# Antibody Fv designs against a Gallibacterium DNA transformation protein

Target, the DNA transformation protein, possibly a single domain (residues unprefixed): MKKFTQTEINTAFISQKLTKLIGPVTVKSLFNGYGVFKNEHMFGIYQRKFFYIRATKEFAVLLLKLGATPCPYTSSSAAQYFHLPDEITQDDEKYRLYLNLSIAQVAYEKKRKKKKKQSQIRDLPNLSIKHERLLGRIGVRNVKEFKRRGPAKIFTQLKGIILIEGLGLYWKLVGALYLKHDSLLTREEKEEHLRLLNIALAQENYPQETL

Starting Fv (heavy chain H: and light chain L:, each numbered sequentially): VH: QVQLQQSDAELVKPGASVKISCKASGYGLLFSLWHWVKQKPEQGLEWIGYIALQNPVVKYNEKFKGKATLTADKSSSTAYMQLNSLTSEDSAVYFCKMVPFDYWGQGTTLTVSS VL: DIVMTQSQKFMSTSLGNRVSVTCKASQNVRNSLAWFQQKPGQSPKTLIYSASKRESGVPDRFTGSGSGTDFTLTINNVQSEDLAEYFCQQSFGSPDTFGGGTKLEIK

All structures here are computed models, and every binding outcome is a prediction drawn from them.

## Design 1: H:F31Y

The starting Fv is the first baseline. Its H:Phe31, in CDR-H1, rests against Glu58, Ala104, Gln105 and Tyr108 and makes a backbone hydrogen bond to Glu58. With tyrosine here, predicted binding is far weaker. The model finds no reliable placement for the Fv, possibly because the site cannot accommodate an added hydroxyl.

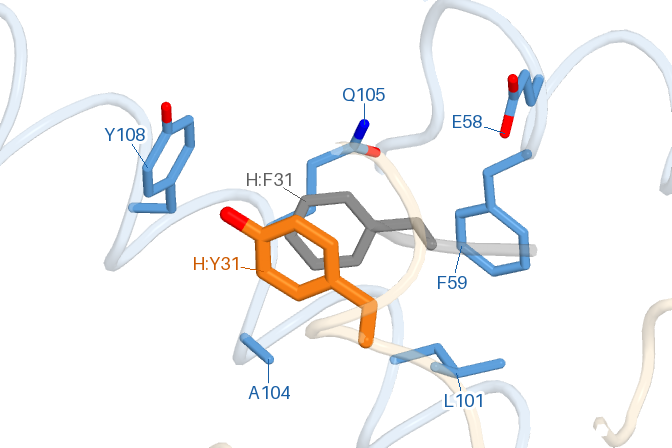
H:F31Y near Glu58, Phe59, Leu101, Ala104, Gln105 and Tyr108, with the old side chain gray, the new one orange and target residues blue. In every panel, a dashed line is a polar contact in that particular model; the description keeps to bonds found in a majority of the models.

## Design 2: L:S50P

L:Ser50 in CDR-L2 hydrogen-bonds to the backbone of Lys65. Proline is expected to reduce affinity sharply, and the binding mode becomes uncertain. It cannot donate a hydrogen bond, and its ring may distort the loop.

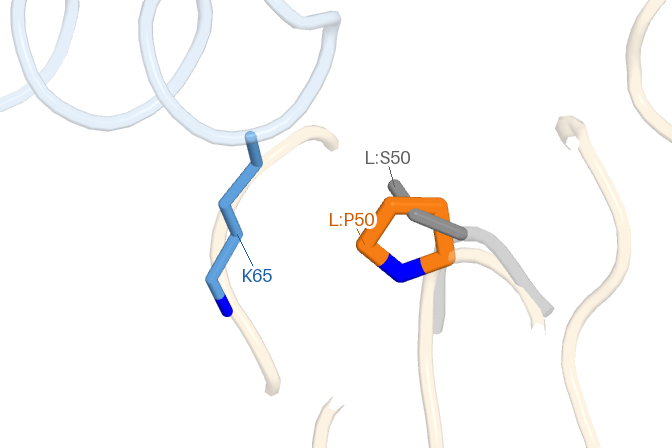
L:S50P overlaid on the baseline pose, beside Lys65.

## Design 3: H:F31Y and H:A52D

The tyrosine substitution at the H:Phe31 site is paired with aspartate at H:Ala52, a CDR-H2 residue that grazes Leu101. The pair falls far behind in the prediction, with no dependable pose. A charge beside leucine could be costly, but H:F31Y alone already does comparable damage.

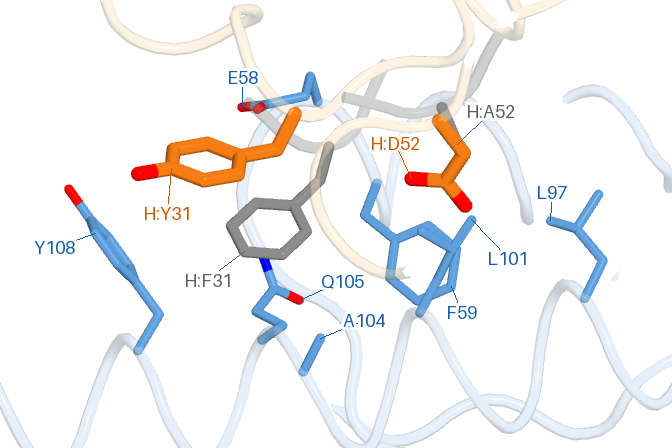
H:F31Y and H:A52D overlaid on the baseline pose, near Glu58, Leu97, Leu101 and Tyr108.

## Design 4: H:Q54F

H:Gln54 in CDR-H2 only brushes Ala104. Phenylalanine is expected to enhance affinity, and this design becomes the baseline. The ring lies against Ala104 and Tyr108, probably covering nonpolar helix surface that glutamine leaves underused.

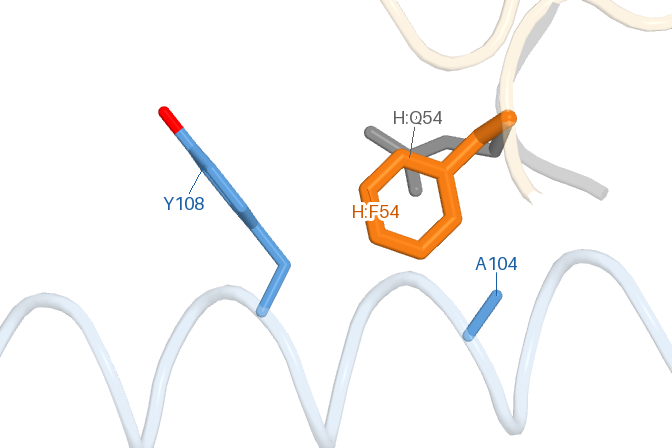
H:Q54F with Ala104 and Tyr108.

## Design 5: H:L30R and L:Y49R

H:Leu30 in CDR-H1 contacts Tyr108 and bonds to Glu58 through its backbone, while framework L:Tyr49 leans on Lys65. With arginine at both, predicted binding is much weaker. No trustworthy pose emerges. Repulsion from Lys65 or lost packing at Tyr108 could be responsible, but the effects cannot be separated.

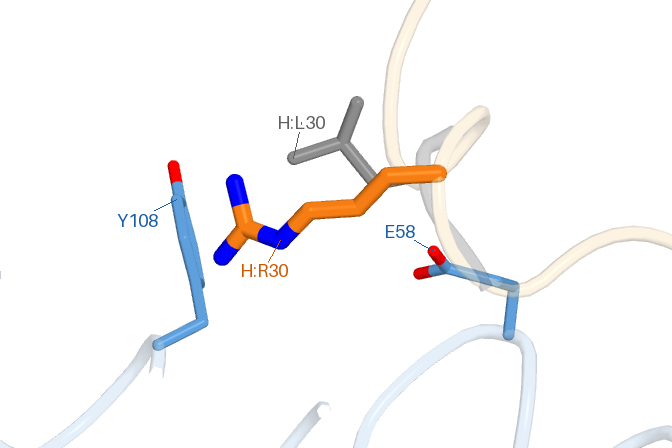
H:L30R overlaid on the baseline pose, with Glu58 and Tyr108.

## Design 6: H:L30H

Histidine alone replaces H:Leu30, the neighbor of Tyr108 and Glu58. It comes out behind in the prediction. Both the backbone bond and the Tyr108 contact survive, so the contacts offer no explanation, though the site may prefer a nonpolar side chain.

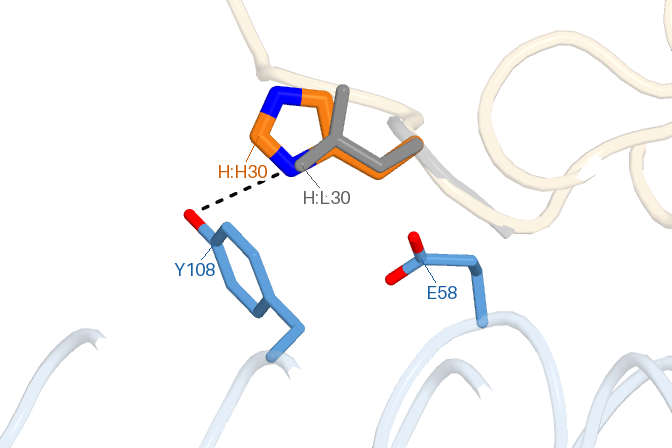
H:L30H with Glu58 and Tyr108.

## Design 7: H:F31M

Methionine replaces the H:Phe31 ring that spans Glu58, Ala104, Gln105 and Tyr108. A large drop in affinity is expected. It keeps Glu58 and Gln105 and reaches Phe59, but loses Ala104 and Tyr108. Taken with the tyrosine result, this suggests a site closely fitted to phenylalanine.

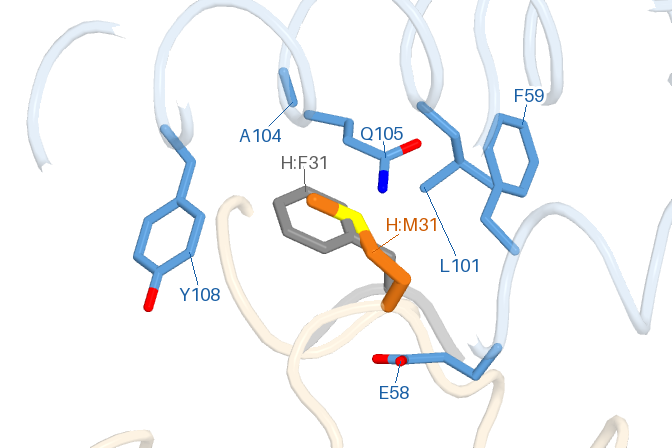
H:F31M among Glu58, Phe59, Leu101, Ala104, Gln105 and Tyr108.

## Design 8: H:P100G

H:Pro100 in CDR-H3 nestles against Glu58, Val61 and Leu62, with a backbone hydrogen bond to Lys65. Glycine leaves predicted binding far weaker. Of those interactions, only the Lys65 bond remains. H:Leu30 and H:Phe31 also lose their hold on Glu58, so the rigid proline probably helps seat CDR-H1 too.

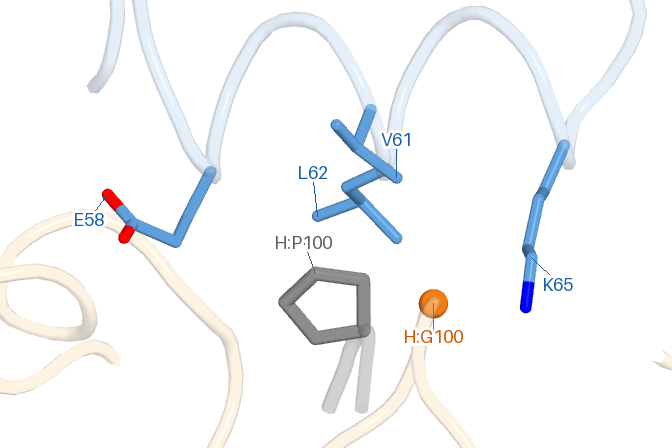
H:P100G with Glu58, Val61, Leu62 and Lys65.

## Design 9: H:V99L

H:Val99 in CDR-H3 makes marginal contact with Leu62. Leucine comes out ahead in the prediction and joins the baseline. The contact stays marginal and does not explain the gain, although a longer side chain might fill space beneath the loop.

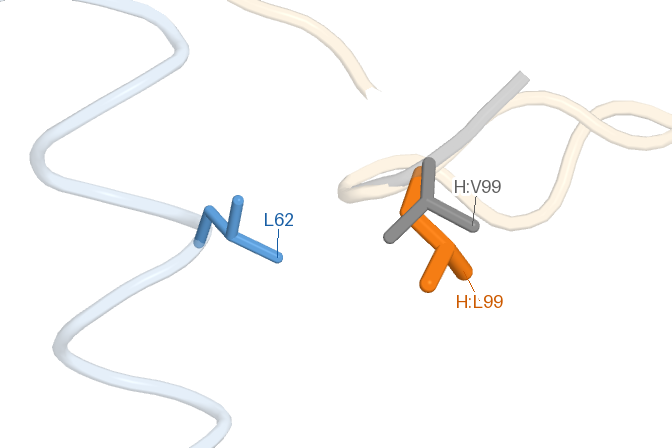
H:V99L beside Leu62.

## Design 10: H:L33I and H:N55L

H:Leu33 in CDR-H1 touches Leu62 and Leu97, and H:Asn55 in CDR-H2 skims Asn100 and Ala104. With isoleucine and leucine respectively, predicted binding is stronger, and both are carried forward. H:Ile33 keeps Leu62 but gives up Leu97, while H:Leu55 settles against Asn100 and Leu101. Added hydrophobic burial is a plausible reason, but neither substitution is tested alone.

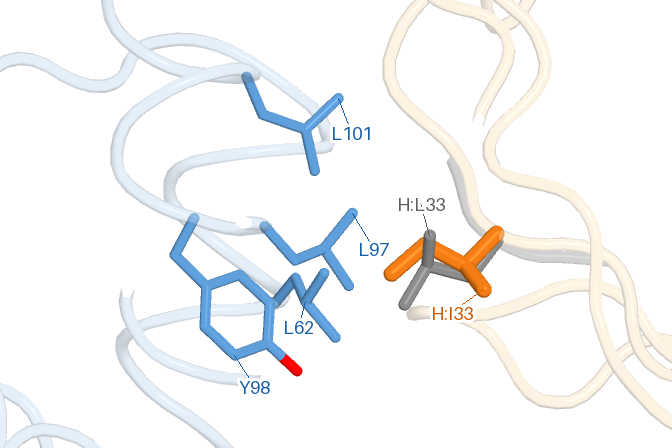
H:L33I with Leu62, Leu97, Tyr98 and Leu101.

## Design 11: H:F101Y and L:Y49W

H:Phe101 in CDR-H3 sits against Glu58 and Val61, and L:Tyr49 against Lys65. Exchanging these aromatics leaves predicted affinity about level, so the baseline stands. Both new rings keep the same partners, which suggests some freedom in ring type, although L:Ser50 loses its bond to Lys65.

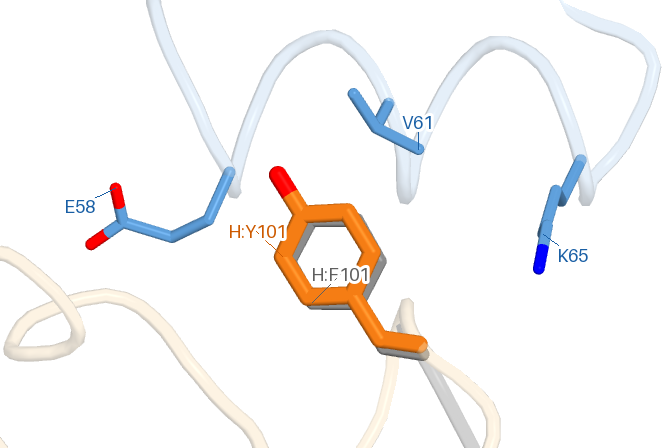
H:F101Y with Glu58, Val61 and Lys65.

## Design 12: H:G28N

H:Gly28 in CDR-H1 has no persistent target contact. Asparagine makes little difference to predicted binding and is not kept. It also stays clear of the target, and closer packing of H:Leu99 against Leu62 brings no evident benefit.

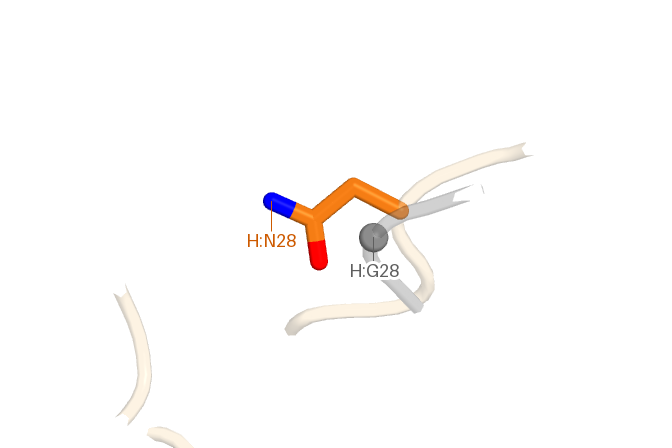
Close-up of H:G28N, with no target residue near enough to draw.

## Design 13: H:G28N and H:W34F

The same asparagine substitution accompanies phenylalanine at H:Trp34, another CDR-H1 residue without steady target contact. Together they are expected to reduce affinity. H:Asn28 grazes Glu58 and Tyr108 and H:Leu99 meets Leu62, but H:Phe31 loses its packing against Glu58. Since H:G28N alone is neutral, suspicion falls on H:W34F.

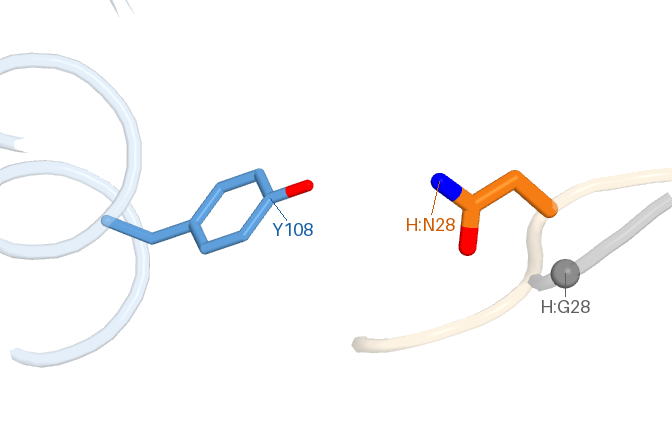
H:G28N near Tyr108.

## Design 14: H:F101Y

Tyrosine alone replaces H:Phe101 beside Glu58 and Val61. Predicted binding is essentially unchanged, and the baseline stays. Those contacts persist, and H:Leu99 engages Leu62. Unlike at H:31, a hydroxyl appears tolerated here.

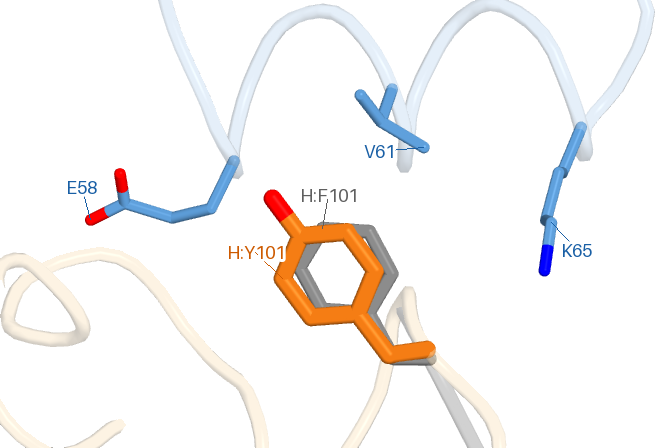
H:F101Y on its own, with Glu58, Val61 and Lys65.

## Design 15: H:G28N and H:V57T

Asparagine at the noncontacting H:Gly28 is combined with threonine at H:Val57, which touches Leu97 from CDR-H2. The design ties with the baseline in the prediction and is set aside. H:Asn28 brushes Glu58, and threonine retains Leu97, probably because it shares valine's branched shape.

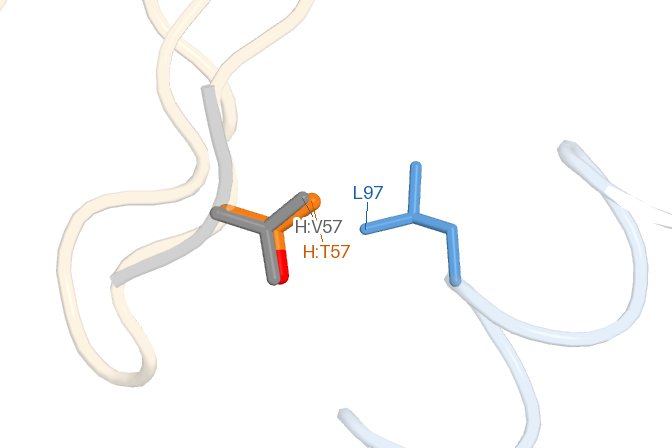
H:V57T beside Leu97.

## Design 16: H:W34F

H:Trp34, which does not steadily touch the target, becomes phenylalanine by itself. Predicted binding is weaker. The new ring makes no lasting contact either, yet H:Leu29 and H:Phe31 lose packing against Glu58, and H:Ile33 loses Leu62. The larger tryptophan likely braces CDR-H1 from within.

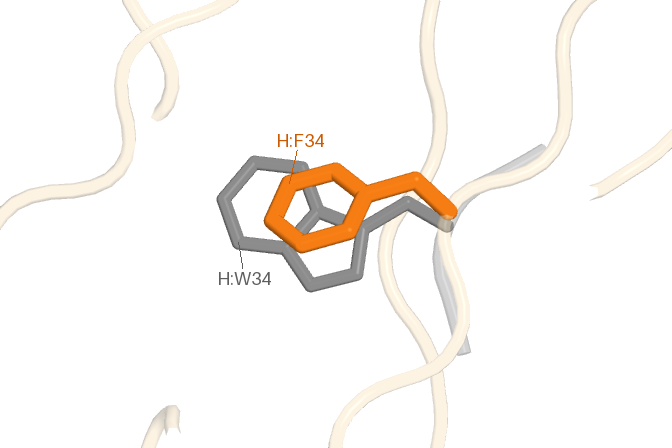
Close-up of H:W34F, with no target residue in drawing range.

## Design 17: H:L55F

H:Leu55 lies against Asn100 and Leu101. Phenylalanine comes out far behind in the prediction, leaving the baseline in place. It keeps Asn100 but loses Leu101, perhaps because a flat, bulky ring cannot fit where leucine does.

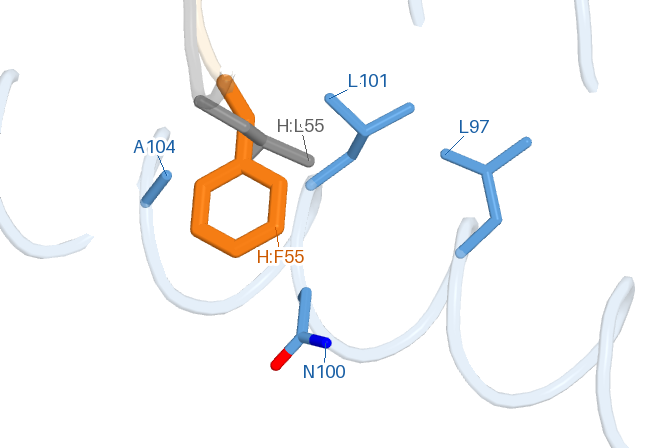
H:L55F with Leu97, Asn100, Leu101 and Ala104.

## Final design

Design 10 is the best overall, carrying H:L33I, H:Q54F, H:N55L and H:V99L. Its modeled interface is confident, and its predicted binding is far stronger than that of the starting Fv.

Final sequence: VH: QVQLQQSDAELVKPGASVKISCKASGYGLLFSIWHWVKQKPEQGLEWIGYIALFLPVVKYNEKFKGKATLTADKSSSTAYMQLNSLTSEDSAVYFCKMLPFDYWGQGTTLTVSS VL: DIVMTQSQKFMSTSLGNRVSVTCKASQNVRNSLAWFQQKPGQSPKTLIYSASKRESGVPDRFTGSGSGTDFTLTINNVQSEDLAEYFCQQSFGSPDTFGGGTKLEIK

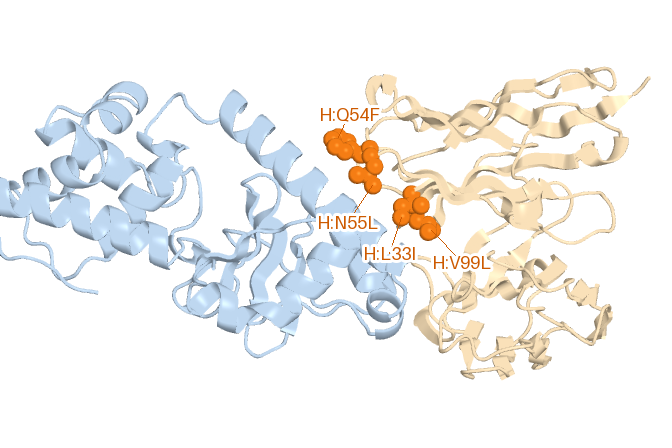
The final complex, with the target pale blue, the Fv pale orange and side chains that differ from the start as orange spheres.

## What the target wants

The predictions favor closely fitted nonpolar side chains across a largely helical site. Ala104 and Tyr108 suit phenylalanine at H:31 and H:54, with leucine at H:30 also against Tyr108. Asn100 and Leu101 suit leucine at H:55. Glu58, Val61 and Leu62 call for proline at H:100, flanked by leucine at H:99 and phenylalanine or tyrosine at H:101. Tryptophan at H:34 appears to support the interface indirectly.

The final model also retains CDR-H1 backbone bonds to Glu58 and CDR-L3 bonds to Lys94, along with salt bridges from H:Lys59 to Glu93 and L:Glu55 to Lys65. The residues forming those salt bridges are never varied, so their importance is untested.

The predictions argue against tyrosine or methionine at H:31, histidine at H:30, paired arginines at H:30 and L:49, phenylalanine at H:34 or H:55, glycine at H:100 and proline at L:50. They favor adding hydrophobic contact where the starting fit is loose, while preserving the residues that shape the loops.